# Antibody variants against a Planctomycetaceae RNA-binding protein

The target is an RNA-binding protein from Planctomycetaceae: MPPSILTLDQFLKQQGWVATGGHAKFVIQEGEVTVNGEIDTRRGRKMRIGDLVEWNGEAATVPEGSGALPTDPPAGDPTTNS

The starting antibody Fv, numbered sequentially along each chain: VH: QVQLVQSGAEVKKPGSSVKVSCKASGGTTKNDNISWVRQAPGQGLEWMGWIKLKNGETNYAQKFQGRVIITADESSNTAYMELNSLKSEDTAVYYCAKTLRFVDGPGADLSGYLIDIWGQGTMVTVSS VL: DIVLTQTPLSLPVSLGDQASISCRSSQSLVNSEGNTYVHWYLQKPGQSPKLLIYKVSNRASGVPDRFSGSGSGTDFTLKISRVEAEDLGVYFCSQGPEKNPITFGAGTKLELK

The two are predicted to dock like this:
């Protein structure tokens, strides 16, 4: 069964950028990975659908069906019941 | 957050060469691709080529093949673009830009490039 | 090379208007998984281009939700729901599938009436 919300280290493995959780931990904690343009050193960061992850000159967006959280609503988007 | 800082403006005579530098700082990886794009006054954008900073691999637009040389100094995170045999139509602002390679699956048809962060631009004026 | 044709080349607006800019490619840009590497940039007067939309419809970080992108195949559209003064400038589309040299549209100048 899938355990919980997709984390940054799990995403790097799913993307095939790293082979092991240890390698993922290392590159994340060294500040080599950005999420949405900002360095994130937390291997356990919970991912959202649409997050843009960059590492080693490559980029990928977190897809639907990956176990990630839903996309956050954009800033200034009013909540409507309609 | 990556910042790209370019060398200053240049005034050149026809037939000469120019070499523009682009230093990447604040970056998260030394494996970034750097593109060069130019814009003549009042005109659109024209991609010239890119280089991988880590290994020096290059790809040139056909229009500039044989006239442009893109190089890199990995130790300083600096890319260079040299344009030879300058003509008045080479008057333009020259931008370097961080270029990301999207990988959305196996195979080349599931990959593509995005020019993301742009340097401030370097005006090169070619006049007699 | 892939030619991107933008229309209109000049788009006069009043603040608060909706705006729509078209980009058409000379060849289909959709890949086998539906990914399309078409991007939109805004160049404000005296500034470098800045990324607005990547891969057709994804807003770059910090881009307001009044910007949206759509399209597939050969036809792509950038929409601005309510134009603000900071939105004025020249909009470029670009394409970047790995097989193609990167190319840009000629630009659309968004300007006050």
């Amino acid at each position: 069964m899938p355990p919980s919300i997709l984390t940054l280290d799990q995403f790097l493995k799913q993307q095939g950028w790293v082979a092991t959780g240890g390698h993922a931990k290392f590159v994340i904690q060294e500040g080599e990975v950005t999420v949405n343009g900002e360095i994130d050193t937390r291997r356990g960061r919970k991912m959202r659908i649409g997050d843009l992850v960059e590492w080693n000159g490559e980029a990928a967006t977190v897809p639907e069906g990956s176990g990630a959280l839903p996309t956050d609503p954009p800033a200034g988007d009013p909540t409507t019941n309609s | 957050q990556v910042q790209l800082v370019q060398s200053g403006a240049e005034v050149k005579k026809p037939g000469s060469s120019v070499k523009v530098s682009c230093k990447a700082s604040g970056g998260t990886t030394k494996n970034d691709n750097i593109s060069w794009v130019r814009q003549a006054p009042g005109q659109g954008l024209e991609w010239m080529g890119w280089i991988k900073l880590k290994n020096g691999e290059t790809n040139y637009a056909q229009k500039f093949q044989g006239r442009v040389i893109i190089t890199a100094d990995e130790s300083s995170n600096t890319a260079y673009m040299e344009l030879n045999s300058l003509k008045s139509e080479d008057t333009a602002v020259y931008y370097c830009a961080k270029t990301l390679r999207f990988v959305d699956g196996p195979g080349a048809d599931l990959s593509g490039y995005l020019i993301d962060i742009w340097g401030q631009g370097t005006m090169v004026t070619v006049s007699s | 090379d892939i030619v991107l044709t933008q229309t209109p080349l000049s788009l006069p607006v009043s603040l608060g208007d909706q705006a729509s800019i078209s980009c058409r490619s000379s060849q289909s840009l959709v890949n086998s998984e539906g990914n399309t590497y078409v991007h939109w940039y805004l160049q404000k007067p005296g500034q470098s281009p800045k990324l607005l939309i990547y891969k057709v419809s994804n807003r770059a970080s910090g881009v307001p939700d009044r910007f949206s992108g759509s399209g597939s195949g050969t036809d792509f559209t950038l929409k601005i729901s309510r134009v603000e003064a900071e939105d004025l400038g020249v909009y470029f589309c670009s394409q970047g599938p790995e097989k193609n040299p990167i190319t840009f549209g000629a630009g659309t100048k968004l300007e006050l009436k």

All structures and changes in binding described here are predictions, not measurements.

## Heavy-chain T28→D / light-chain Y54→E

Predicted affinity decreases. Heavy-chain T28, in CDR-H1, lies against target E32 and I39, while the light-chain framework residue Y54 rests on target L52 and T61. The variant cannot be docked reliably. An acid near target E32 and the loss of an aromatic ring are both plausible causes, which this pair cannot separate.

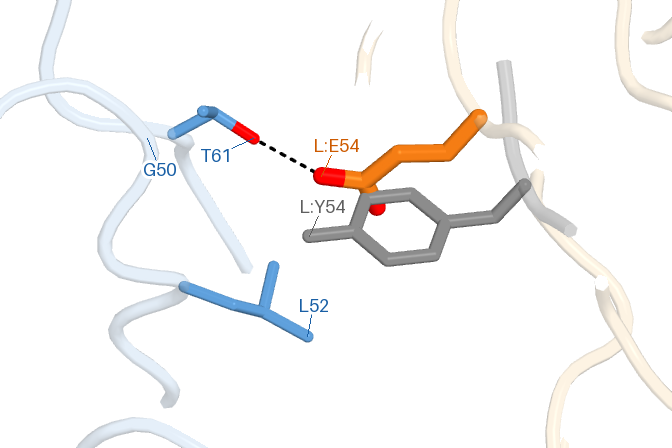
Light-chain Y54→E near target G50, L52 and T61, with the old side chain gray, the new one orange and target residues blue. Here and below, any dashes link polar atoms that lie close in one sampled model; some don't hold up in repeat predictions, and the text doesn't count them.

## Heavy-chain T99→S / V103→E

This pair is expected to hurt. In CDR-H3, T99 only grazes target G57, but V103 lies against target E58 and hydrogen-bonds through its backbone to target Q15 and A59. The variant's placement is uncertain. Repulsion from target E58 may contribute, though the glutamate is not tested alone.

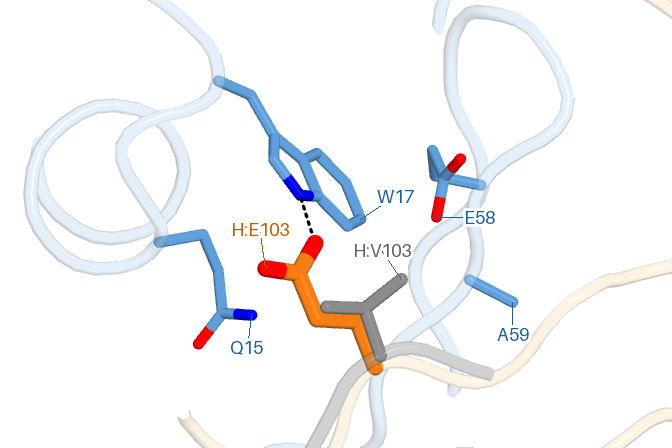
Heavy-chain V103→E near target Q15, W17, E58 and A59.

## Light-chain Y54→K

Predicted affinity drops, and no dependable binding mode emerges. With both charges now tried here, the likely problem is losing the tyrosine, whose broad ring covers target L52 and T61 better than a flexible, charged side chain can.

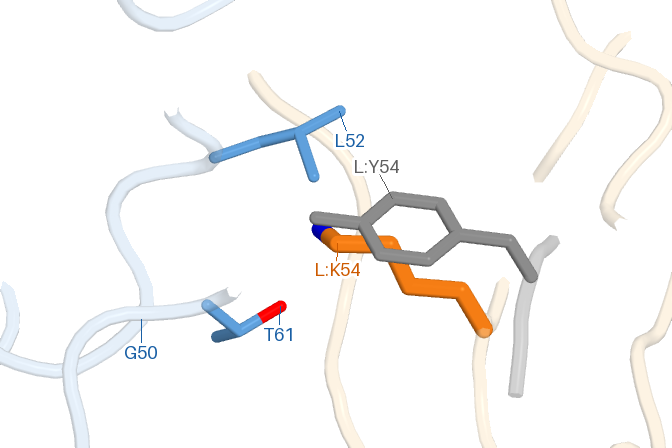
Light-chain Y54→K near target G50, L52 and T61.

## Heavy-chain T28→N

Predicted affinity is essentially unchanged. Asparagine stays against target E32 and hydrogen-bonds to its backbone, but gives up threonine's contact with target I39. The trade appears even, and the starting design remains the parent sequence.

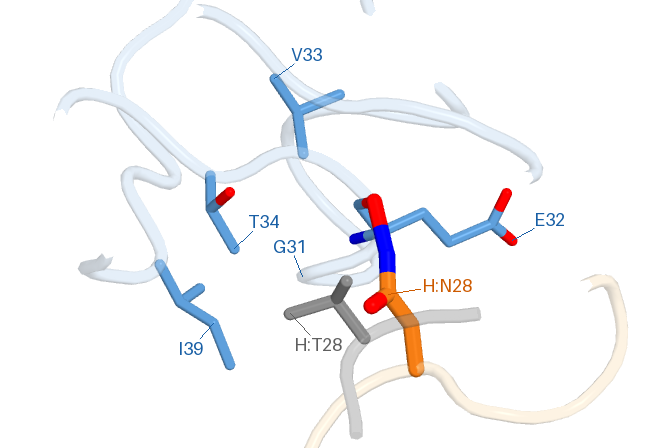
Heavy-chain T28→N near target G31, E32, V33, T34 and I39.

## Heavy-chain L100→S

Serine is expected to hurt. The CDR-H3 leucine sits against target E54 and A59, and without it the model finds no convincing arrangement. A small polar side chain probably leaves that surface uncovered.

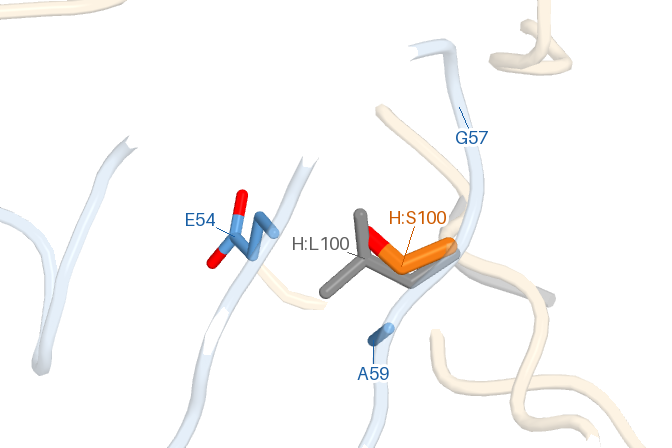
Heavy-chain L100→S, laid onto the parent's pose, near target E54, G57 and A59.

## Light-chain R59→K

This makes no real difference to predicted affinity. The CDR-L2 arginine just brushes target P74, and lysine keeps the charge with no persistent contact, so little seems to be at stake. Arginine stays.

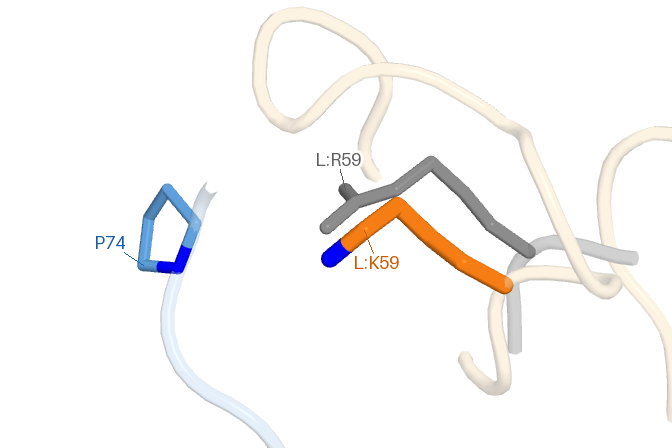
Light-chain R59→K near target P74.

## Heavy-chain T99→V

Predicted affinity holds level. Valine replaces threonine's hydroxyl with a methyl and loses the faint contact with target G57. Neither appears to matter, and the change is not kept.

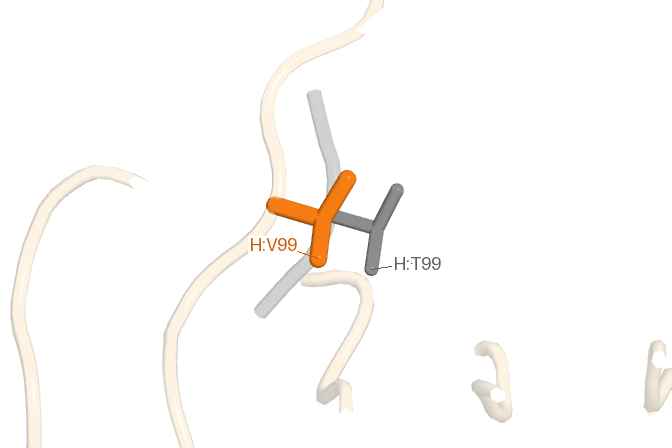
Heavy-chain T99→V, with no target residue close enough to draw.

## Heavy-chain L53→R

Predicted affinity increases, and the variant becomes the parent sequence. Neither residue at this CDR-H2 position touches the target consistently, so contacts do not explain the gain. Long-range attraction to the acidic target surface is one possibility.

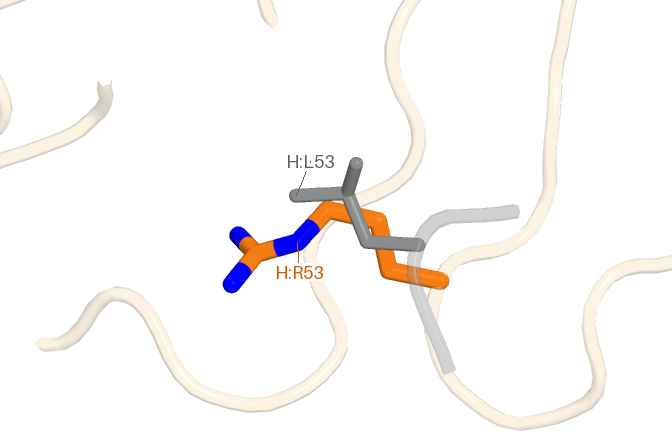
Heavy-chain L53→R, with no target residue close enough to draw.

## Heavy-chain T29→S / R101→Q / Y113→I / D116→Y

Together these are expected to help, and all are carried forward. In CDR-H3, D116 sits close to target E54, acid against acid; tyrosine removes that charge and lies on target L52. Glutamine at 101 keeps the backbone hydrogen bond to target A59 but loses arginine's backbone bond to G57 and salt bridge with E58. Positions 29 and 113 make no lasting contact before or after.

Elsewhere, heavy-chain L100 reaches target L52 and light-chain K55 hydrogen-bonds to target T61, although heavy-chain D32 now approaches target E54. Exchanging repulsion for hydrophobic contact is an appealing explanation, but no single change can be credited.

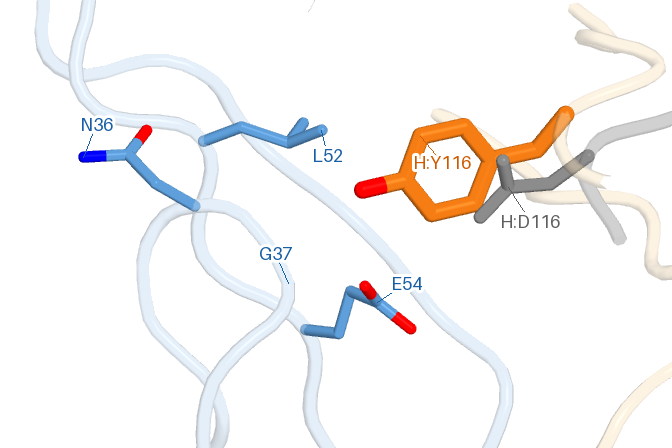
Heavy-chain D116→Y near target N36, G37, L52 and E54.

## Heavy-chain L100→K

Predicted affinity decreases sharply. Leucine now spans target L52, E54 and A59, whereas the lysine variant has no trustworthy pose. Pairing with target E54 might seem attractive, but heavy-chain K98 already does that, and this site apparently needs a nonpolar side chain.

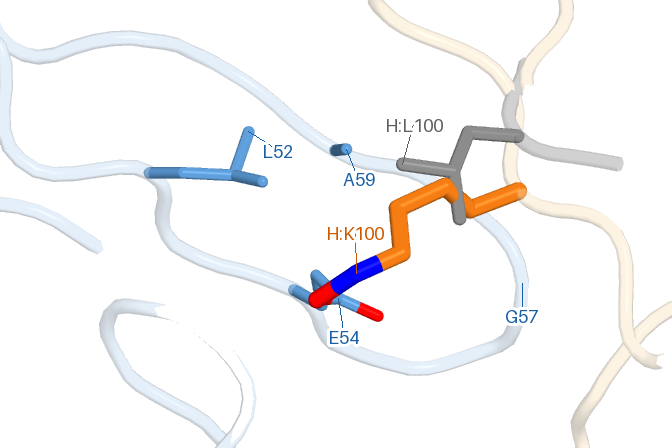
Heavy-chain L100→K near target L52, E54, G57 and A59.

## Heavy-chain F102→L

Leucine is expected to help and joins the parent sequence. Phenylalanine touches target L52, A59 and A60, while leucine touches only A59. However, heavy-chain D104 gains hydrogen bonds to the backbone and side chain of target T61, and light-chain K55 settles against that threonine. The smaller side chain may let its neighbors seat more closely.

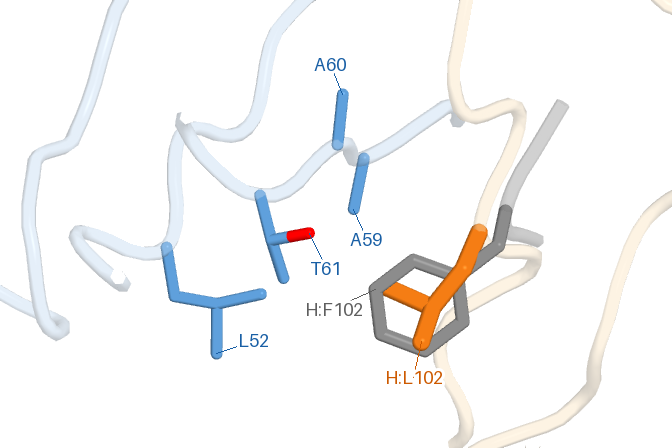
Heavy-chain F102→L near target L52, A59, A60 and T61.

## Heavy-chain L100→F

Predicted affinity falls steeply. The ring meets the same target residues as leucine: L52, E54 and A59. Heavy-chain Q101 gains a backbone bond to target G57 and light-chain S61 contacts target N36, but heavy-chain D104 loses its bonds to target T61. The extra bulk seems to shift the loop.

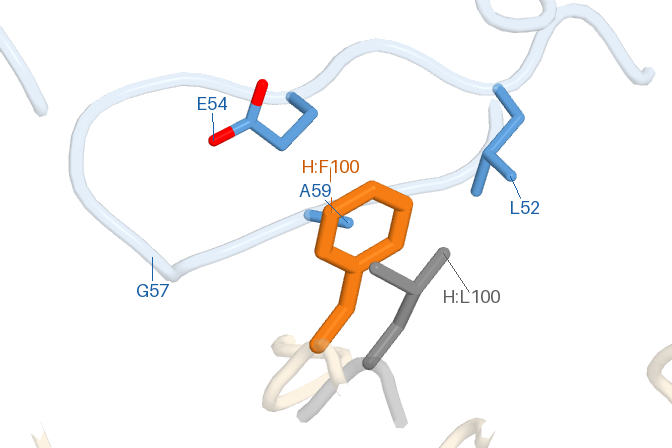
Heavy-chain L100→F near target L52, E54, G57 and A59.

## Heavy-chain L100→F / light-chain I102→T

This combination is also expected to hurt badly. Light-chain position 102, in CDR-L3, has no stable target contact with either residue. Phenylalanine again keeps leucine's partners and heavy-chain Q101 again bonds to target G57, but this time heavy-chain K98 loses its salt bridge with target E54. Both phenylalanine variants disturb a nearby polar contact, suggesting that position 100 needs leucine's size and shape as well as its hydrophobicity.

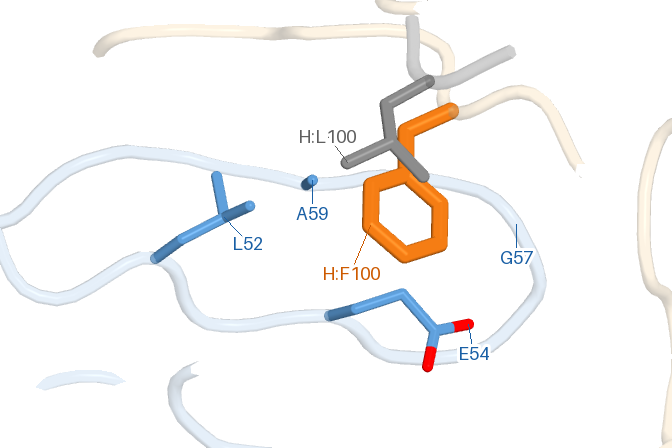
Heavy-chain L100→F in the paired variant, near target L52, E54, G57 and A59.

## Heavy-chain V103→T / P106→G

Predicted affinity increases, and both changes enter the parent sequence. Threonine keeps valine's branched shape and backbone pairing with target A59, and its hydroxyl adds a hydrogen bond to that residue's backbone. Valine's contacts with target Q15 and E58 disappear, as does proline's light touch on target Q14, Q15 and G16.

Heavy-chain K54, in CDR-H2, gains a salt bridge with target E58, while heavy-chain Q101 loses its backbone bond to target A59. The hydroxyl, glycine's flexibility or both could account for the gain.

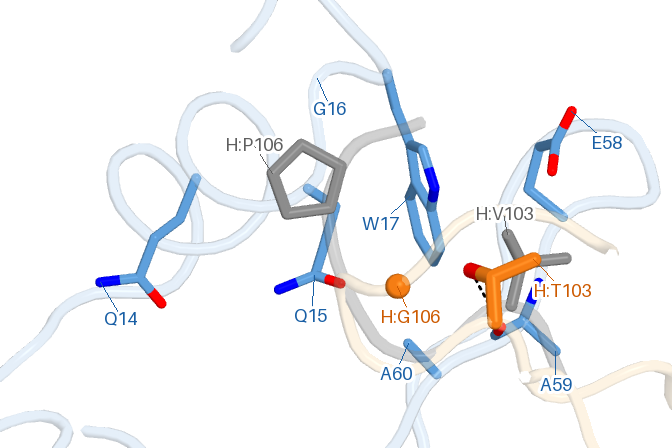
Heavy-chain V103→T / P106→G near target Q14, Q15, G16, W17, E58, A59 and A60.

## Heavy-chain L102→N

A large decrease in affinity is predicted. Asparagine trades leucine's contact with target A59 for a hydrogen bond to target T61, and heavy-chain N33 and Q101 gain bonds to the target backbone at G57 and A59, respectively. Yet heavy-chain D104 and light-chain K55 lose their bonds to the side chain of target T61, and the salt bridge from heavy-chain K54 to target E58 breaks. The amide may compete for that threonine while removing useful nonpolar contact.

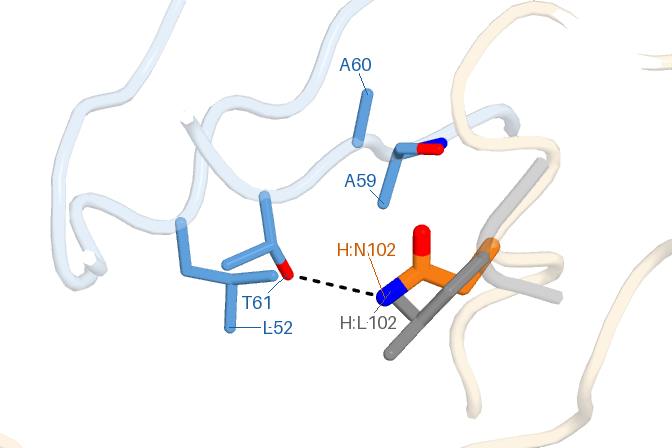
Heavy-chain L102→N near target L52, A59, A60 and T61.

## Heavy-chain L114→M / light-chain N58→R

The pair is expected to hurt. Methionine in CDR-H3 skims target L52 just as leucine does, and arginine in CDR-L2 turns a marginal contact with target G50 into a fuller one. These contacts do not explain the loss, and neither change is kept.

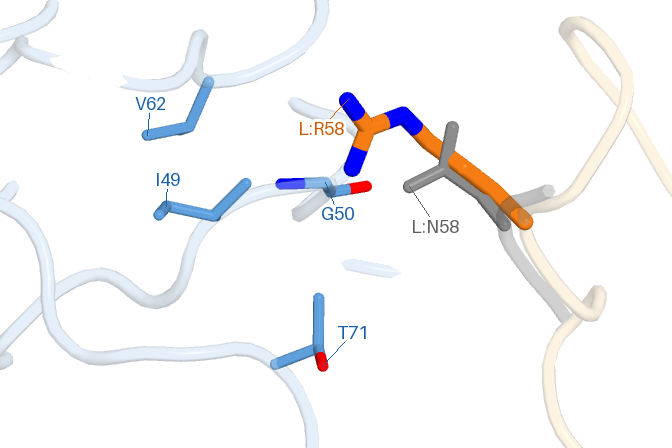
Light-chain N58→R near target I49, G50, V62 and T71.

## Heavy-chain D104→W

Predicted affinity decreases. Tryptophan lies against target Q14, Q15 and P63 but forfeits aspartate's hydrogen bonds to target T61. The broader contact apparently cannot replace those directional bonds, so aspartate stays.

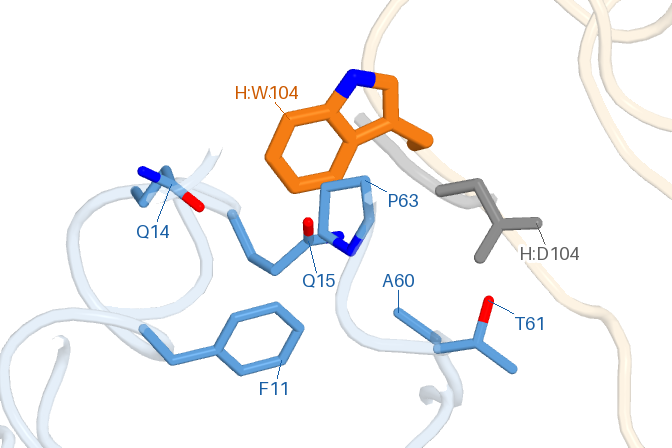
Heavy-chain D104→W near target F11, Q14, Q15, A60, T61 and P63.

## What this target wants from a binder

The best design carries heavy-chain T29→S / L53→R / R101→Q / F102→L / V103→T / P106→G / Y113→I / D116→Y, with the light chain unchanged. It is predicted to bind far better than the start, and its interface is modeled with confidence.

Its sequence is: VH: QVQLVQSGAEVKKPGSSVKVSCKASGGTSKNDNISWVRQAPGQGLEWMGWIKRKNGETNYAQKFQGRVIITADESSNTAYMELNSLKSEDTAVYYCAKTLQLTDGGGADLSGILIYIWGQGTMVTVSS VL: DIVLTQTPLSLPVSLGDQASISCRSSQSLVNSEGNTYVHWYLQKPGQSPKLLIYKVSNRASGVPDRFSGSGSGTDFTLKISRVEAEDLGVYFCSQGPEKNPITFGAGTKLELK

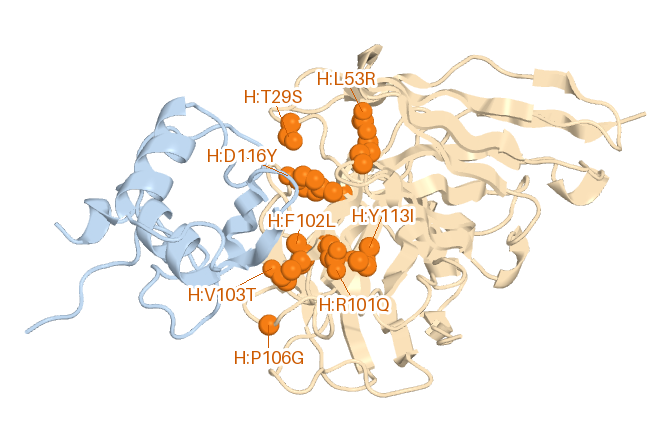
The final complex, with the target pale blue, the binder pale orange and side chains that differ from the start as orange spheres.

The predictions favor well-fitted nonpolar cover over the target strands at L52 and A59. Leucine does best among the residues tried at heavy-chain 100 and 102, and tyrosine at light-chain 54. Heavy-chain Y116 also covers target L52, though its contribution is not isolated.

Around this core, they favor specific polar partners: heavy-chain T103 for the backbone of target A59, and heavy-chain D104 and light-chain K55 for target T61. Heavy-chain K98 and K54 pair with target E54 and E58, respectively. At the edge, heavy-chain N31 bonds to target N56, and heavy-chain 28 accepts threonine or asparagine.

The predictions argue against polar or aromatic replacements for the two leucines, a charge at light-chain 54 and tryptophan at heavy-chain 104. More tentatively, they discourage acids facing the target's glutamates. A new contact is a poor bargain when it displaces the established bonds to target E54 or T61.